Side-chain substitutions in a nanobody directed at a bacterial ferredoxin

The target was a bacterial ferredoxin with the sequence: MAGGGSVSAPSTEANGKRGPRGTVVIDAERCKGCELCIPACPPEVLRMSSNRNASGYLLPELLEGCTGCGACLMVCPDFCFEVYRFDPKAAEGA

The starting nanobody, numbered sequentially rather than by an antibody scheme, was: QVQLQESGGGLVQPGGSLRLSCAASGFTHDNYNLSWVRQAPGEGREWVSTIEERGGGTYYADSVKGRFTIARDNVKNTLYLLMDSLKSDDTAVYYCARMEFDIPFRIYWGQGTQVTVSS

Predicted complex (target, then binder):
Amino acid sequence: MAGGGSVSAPSTEANGKRGPRGTVVIDAERCKGCELCIPACPPEVLRMSSNRNASGYLLPELLEGCTGCGACLMVCPDFCFEVYRFDPKAAEGA
Amino acid sequence: QVQLQESGGGLVQPGGSLRLSCAASGFTHDNYNLSWVRQAPGEGREWVSTIEERGGGTYYADSVKGRFTIARDNVKNTLYLLMDSLKSDDTAVYYCARMEFDIPFRIYWGQGTQVTVSS
């Protein structure tokens, strides 16, 4: 799969990466490493990292392209995500 | 006063089809996404699909791509999940969820509808 965005690779629009439309803040100490958030992320901008919290659980990390949709929060049993969206009313114009 | 109510679940054979509905009432915000999330007995919640409120962008978990279709009817305020080629792994309670992005950020959940695919 081509990783770079281009017109022939629809990664720019098809994968939702036009620069971030939102972000999440991860409360690392609540996380228990369940990985449910990874497949829940529609633009696929979450992955498990090599970083651990104080309890020893591996933590997710955020890549570029978050849309602020909140799916990760919907599935997280430990409520580790705070969700922020930068452009809530511009979707019609896009 | 706000409510999400799922319906359309039931017992089906493998390979069968169902359409889930989620009726919304009482909502006034226009900046939101709608999602389906499922949970099998003894398992964590699994995101299934999301439709964006504007632009109609749709997203699917890999486990359901090509088999499930999310759609909405804005006149009826109803969200649908069309499920084809059902497998035993699809057995779960299916919840609709509404994510409102205005301050405060809010998640609203329905009560869930049971889907059972008998092997």

All structures and effects described here were predicted by computation and assessed at the binding interface, and none was measured.

As a variant of the starting design, which served as the parent, I107T was predicted to be a far weaker binder of ferredoxin. In the parent, I107 of CDR3 lay against target L73, whereas the mutant could not be placed on the target with confidence. Threonine retains the branching of isoleucine but is smaller and carries a hydroxyl, so it probably made a poor partner for the nonpolar leucine.

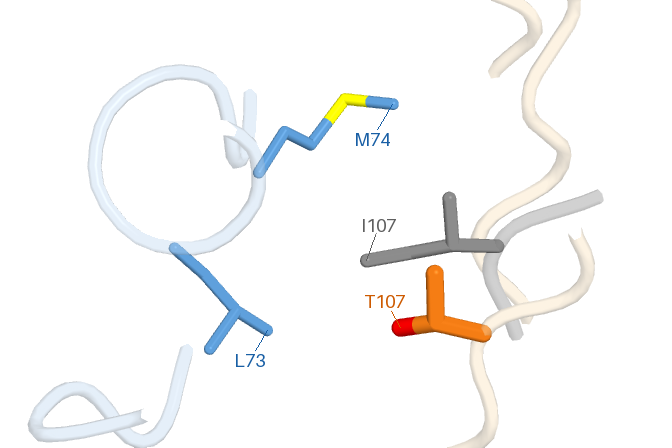
I107T is shown with target L73 and M74, with the old side chain in gray, the new one in orange and the target residues in blue. These views use one predicted model apiece and draw its polar contacts as dashes; the description keeps to bonds found in a majority of the models.

The N33L mutant, set against the parent, was a weaker binder in the prediction. N33 of CDR1 had only grazed target C69 and R85, yet with leucine there no reliable complex emerged. Such light contacts explain little, although a small polar amide may suit these surroundings better than a hydrocarbon.

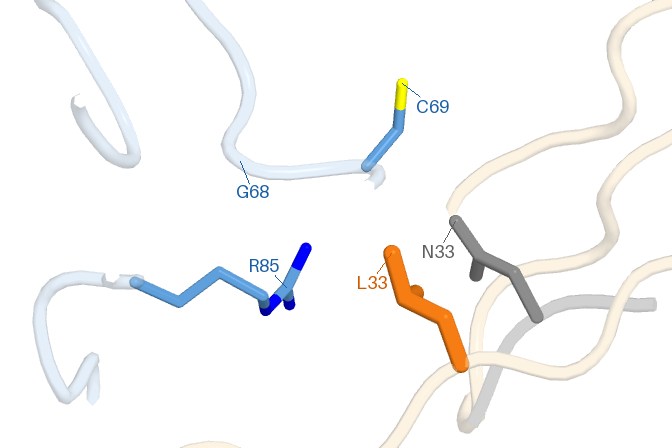
N33L is shown with target G68, C69 and R85.

F101I likely disfavored complex formation. The ring of F101, in CDR3, had rested on target C69 and R85, and the mutant had no well-defined binding mode. A flat aromatic ring can lie along an arginine side chain, an arrangement that the shorter, branched isoleucine presumably could not reproduce.

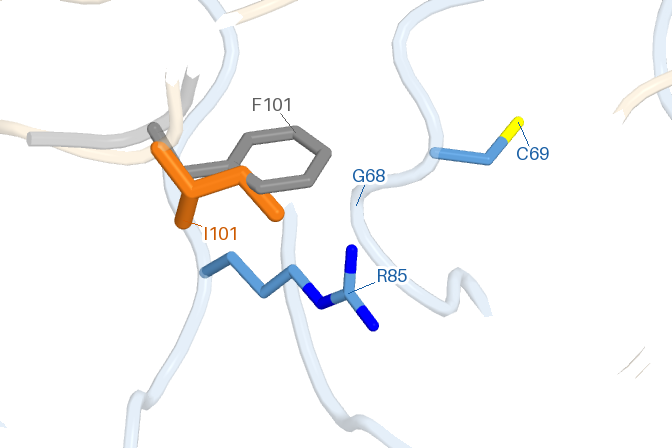
F101I is shown beside target G68, C69 and R85.

Against the parent, F101N was predicted to leave the nanobody a poorer binder. Its position on the target became uncertain, so no contacts could be assigned to the asparagine. The small amide probably offered too little surface to replace the ring against target C69 and R85.

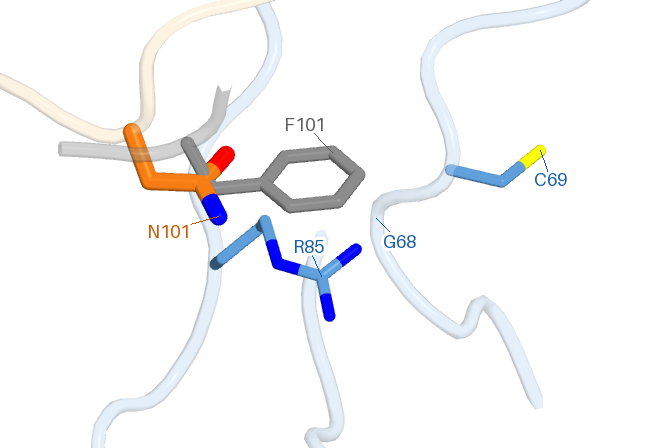
F101N is drawn with target G68, C69 and R85.

As a variant of the parent, F105L was computed to be about equally effective, and it was not retained. F105 of CDR3 had contacted target L73 and V83. In a shifted pose, leucine kept the V83 contact and formed a main-chain hydrogen bond with the backbone of that residue. Binder I103 and P104 also met target Y84, and binder D62 moved away from the like charge of target E44. These gains may have offset the lost packing on L73.

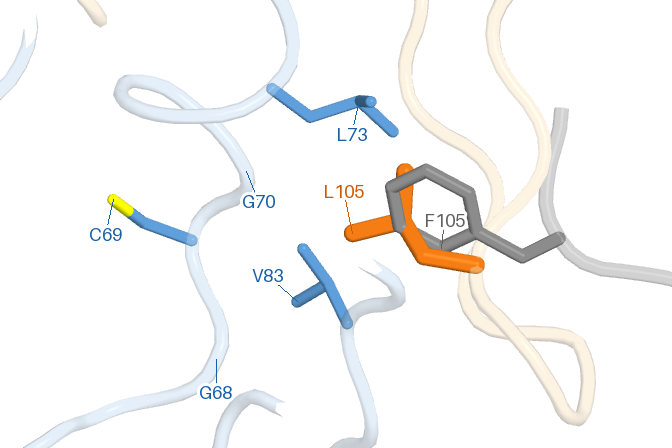
F105L is shown with target G68, C69, G70, L73 and V83.

The F101Y/F105L mutant, set against the parent, was a roughly equivalent binder in the model, and the parent was kept. Y101 still lay on target R85 but exchanged C69 for G68, to whose backbone it hydrogen-bonded. L105 touched target V83 without reaching L73, and a shift in pose brought binder A97 onto target M74. Since F105L alone had been neutral, tyrosine appeared to be tolerated at 101, plausibly because it preserved the ring.

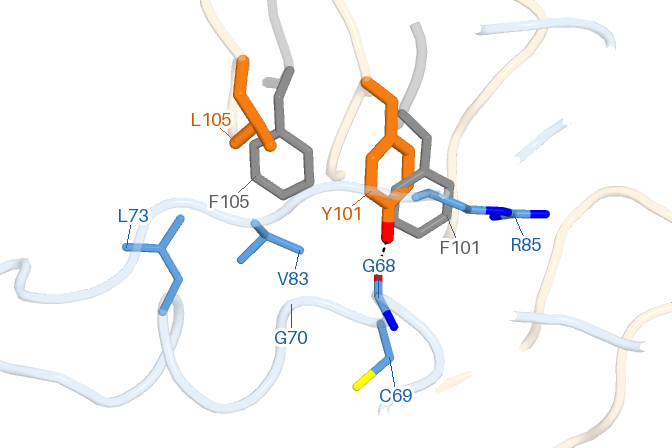
F101Y/F105L is shown with target G68, C69, G70, L73, V83 and R85.

F101Q likely made complex formation less favorable. The packing of the binder's ring on target C69 and R85 gave way to a complex too uncertain to interpret. Glutamine reaches farther than asparagine, but length alone apparently did not replace an aromatic face.

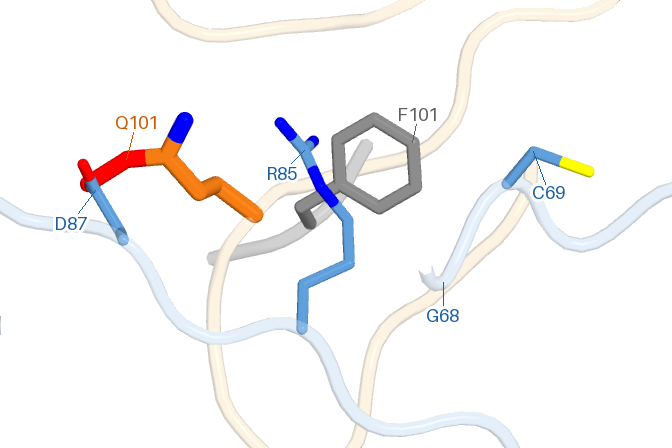
F101Q is shown with target G68, C69, R85 and D87.

Against the parent, G55N/Y59V was predicted to make the nanobody a better binder, and this mutant became the parent. Both positions lie in CDR2. G55 had made no consistent contact and N55 only brushed target K17, while V59 sat on target P42 as the tyrosine had. The pose shifted, however, so that binder E52 formed a salt bridge with target R85 and binder A97 met target M74. The benefit may have come from these indirect gains, and it could not be assigned to either substitution alone.

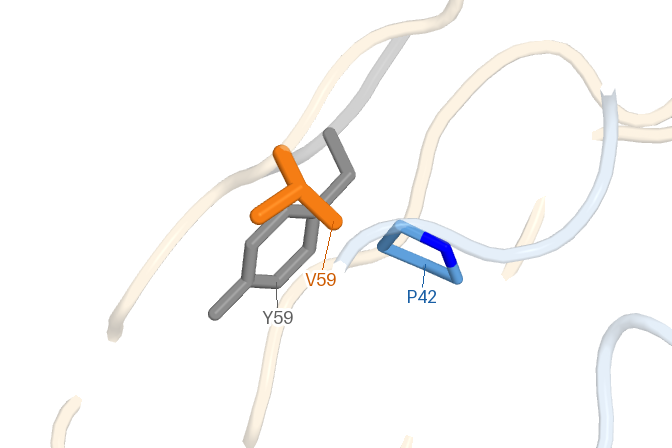
The Y59V substitution is shown with target P42.

As a variant of the new parent, M99Y was modelled as a weaker binder. M99 of CDR3 had fitted against target G70, M74 and V83. Tyrosine kept M74 and V83, traded G70 for L73 and hydrogen-bonded to the V83 backbone, but the nanobody moved. Binder N31 and N33 gained hydrogen bonds to target R85, while binder R54 came near that same positive charge. Binder F101 lost target C69, and binder F105 lost target L73. The rigid ring probably cost its neighbors more than it gained, where the flexible methionine had accommodated them.

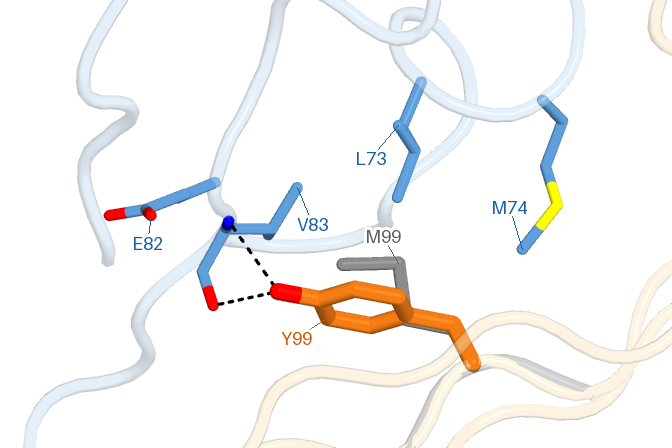
M99Y is shown with target L73, M74, E82 and V83, with the old binder laid onto the new pose.

The F101D mutant, set against the parent, had weaker predicted binding. Aspartate stayed in contact with target R85 and formed a salt bridge with it, but it no longer touched C69, and in the altered pose binder M99 came off target M74. A carboxylate must shed water to pair with arginine, and here the pairing apparently did not repay that cost and the lost packing.

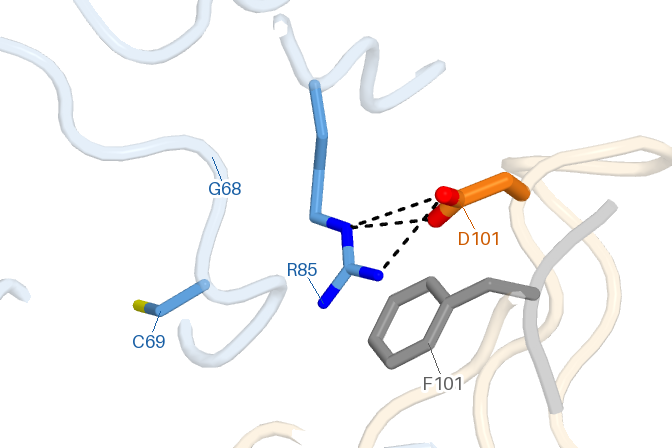
F101D is drawn beside target G68, C69 and R85.

N55E/F101Q likely disfavored complex formation. E55 gave up the glancing contact of N55 with target K17 and found no lasting partner. Q101 lay on target R85 and hydrogen-bonded to the G68 backbone, but the C69 contact disappeared, as did that of binder F105 with target L73. The result agreed with that of F101Q alone, although N55E may also have contributed.

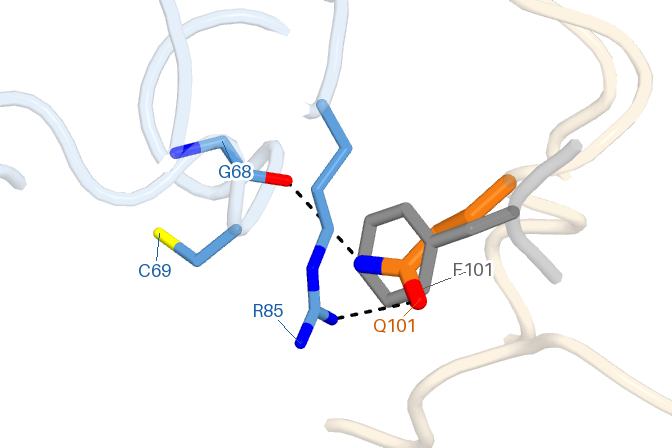
The F101Q substitution is shown with target G68, C69 and R85.

Against the parent, F105T was predicted to yield a better binder, and it was carried forward. In this background F105 had touched target L73, E82 and V83. Threonine kept only V83 and added a hydrogen bond to its backbone, while binder A97 lost contact with target M74. V83 lies in a strand, and threonine may have suited it by offering a methyl group for packing alongside a polar group for the main chain. As F105L had suggested, a ring was not needed here.

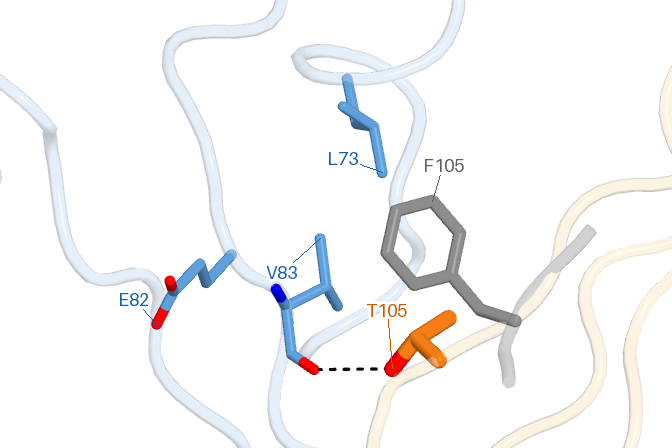
F105T is shown with target L73, E82 and V83.

As a variant of the parent, now bearing T105, E52Y/F101Y was computed to be a much weaker binder. Binder E52 had formed a salt bridge with target R85 while F101 lay on R85 and C69, and the mutant yielded no dependable pose. Because tyrosine at 101 had been tolerated in an earlier background, lost charge and added bulk at 52 were the likelier cause, though this mutant did not separate the substitutions.

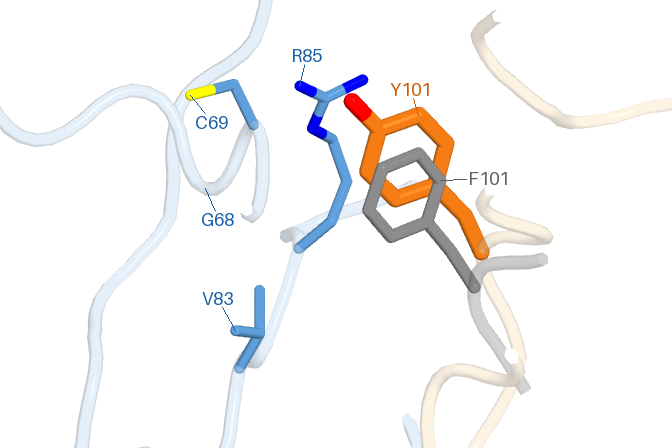
F101Y is shown with target G68, C69, V83 and R85, with the mutant laid onto the earlier design's pose.

The S35M/F101D mutant, set against the parent, was predicted to bind far more weakly. S35 of CDR1 had sat against target M74, and F101 against target C69 and R85, but the mutant could not be reliably positioned. F101D had already been unfavorable alone. A long methionine at 35 may have added crowding around M74, although that substitution was not examined separately.

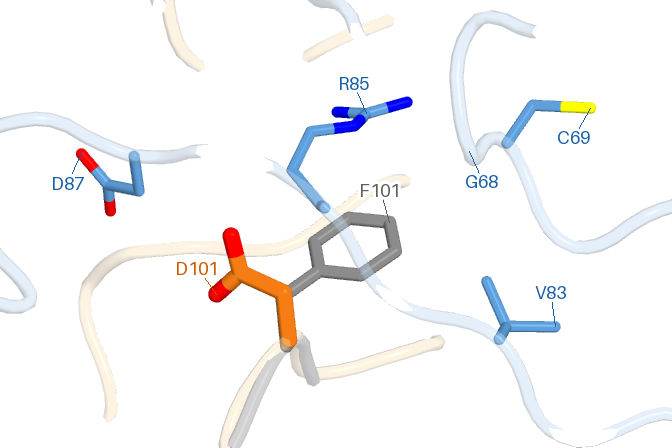
F101D is shown with target G68, C69, V83, R85 and D87, with the mutant superimposed on the earlier design's pose.

E52W likely disfavored complex formation strongly. It removed the binder carboxylate that had paired with target R85, and no convincing complex remained. Tryptophan can stack on arginine in other settings, but this result and that of E52Y/F101Y suggested that a large neutral ring could not stand in for the acid here. Whether charge or size mattered more was unresolved.

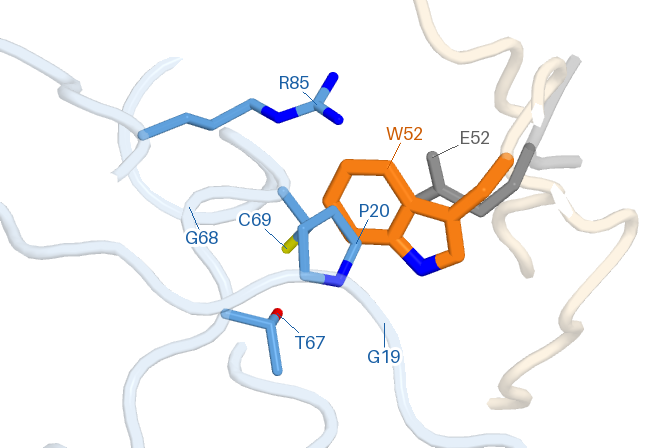
E52W is shown with target G19, P20, T67, G68, C69 and R85.

Against the parent, I107L was predicted to leave the nanobody a better binder, and the mutant became the parent. Isoleucine had contacted target L73, whereas leucine reached both L73 and M74, although binder F101 lost its contact with target C69. Leucine is the same size but branches farther from the backbone, which probably let it cover this nonpolar helical surface more fully. The same preference for hydrocarbon would account for the effect of I107T.

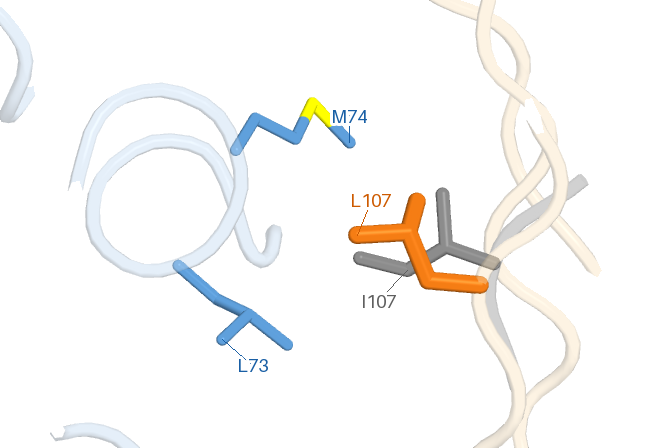
I107L is shown with target L73 and M74.

As a variant of that parent, R54L/T105I was expected to be about as effective a binder, and it was not adopted. R54 of CDR2 had stood near the like charge of target K89, and leucine instead lay on target P20. I105 kept the packing on target V83 but lost the backbone hydrogen bond. As the pose shifted, binder E52, N55 and F101 settled against target P20, K17 and C69, respectively. Relief of repulsion and new packing may have balanced the lost bond, or both substitutions may have been nearly neutral.

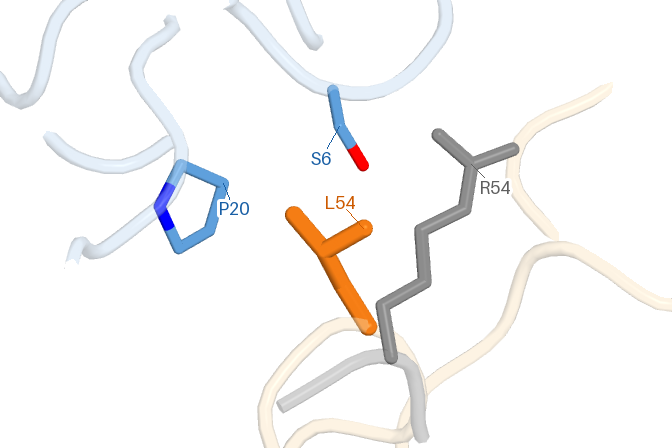
R54L is shown with target S6 and P20, with the old binder laid onto the new pose.

The best design of the series was G55N/Y59V/F105T/I107L, predicted to be a far better binder than the starting nanobody. Its sequence was: QVQLQESGGGLVQPGGSLRLSCAASGFTHDNYNLSWVRQAPGEGREWVSTIEERNGGTVYADSVKGRFTIARDNVKNTLYLLMDSLKSDDTAVYYCARMEFDIPTRLYWGQGTQVTVSS

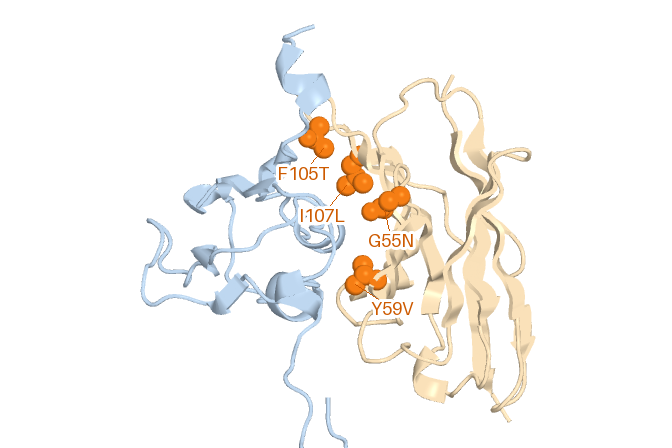
The whole final complex is shown with the target in pale blue, the binder in pale orange and the side chains that differ from the start as orange spheres.

Taken together, the predictions favored a binder that covered target L73 and M74 with closely fitting, mostly nonpolar side chains. In the best design, binder S35, V37, A97, M99, L107 and W109 surrounded M74. Leucine was preferred to isoleucine at 107, and methionine to tyrosine at 99. Framework residues, which were not varied, extended the interface: R45 hydrogen-bonded to the backbone of target M74 and C76, and W47 lay on target A40, P42 and A71. Binder V59 also met P42, and was favored in combination with N55.

Around target R85, the predictions favored glutamate at binder position 52 for the salt bridge and an aromatic ring at 101 for packing. They also preferred asparagine at 33, which in the best design hydrogen-bonded to the backbone of target C69. At 105 they favored a compact residue against target V83, with threonine ranking above phenylalanine and isoleucine tolerated alongside R54L. The changes to avoid, by these predictions, were a small polar residue at 107, a bulky ring at 52 or 99, leucine at 33 and loss of the ring at 101, even when its replacement offered a new hydrogen bond or salt bridge.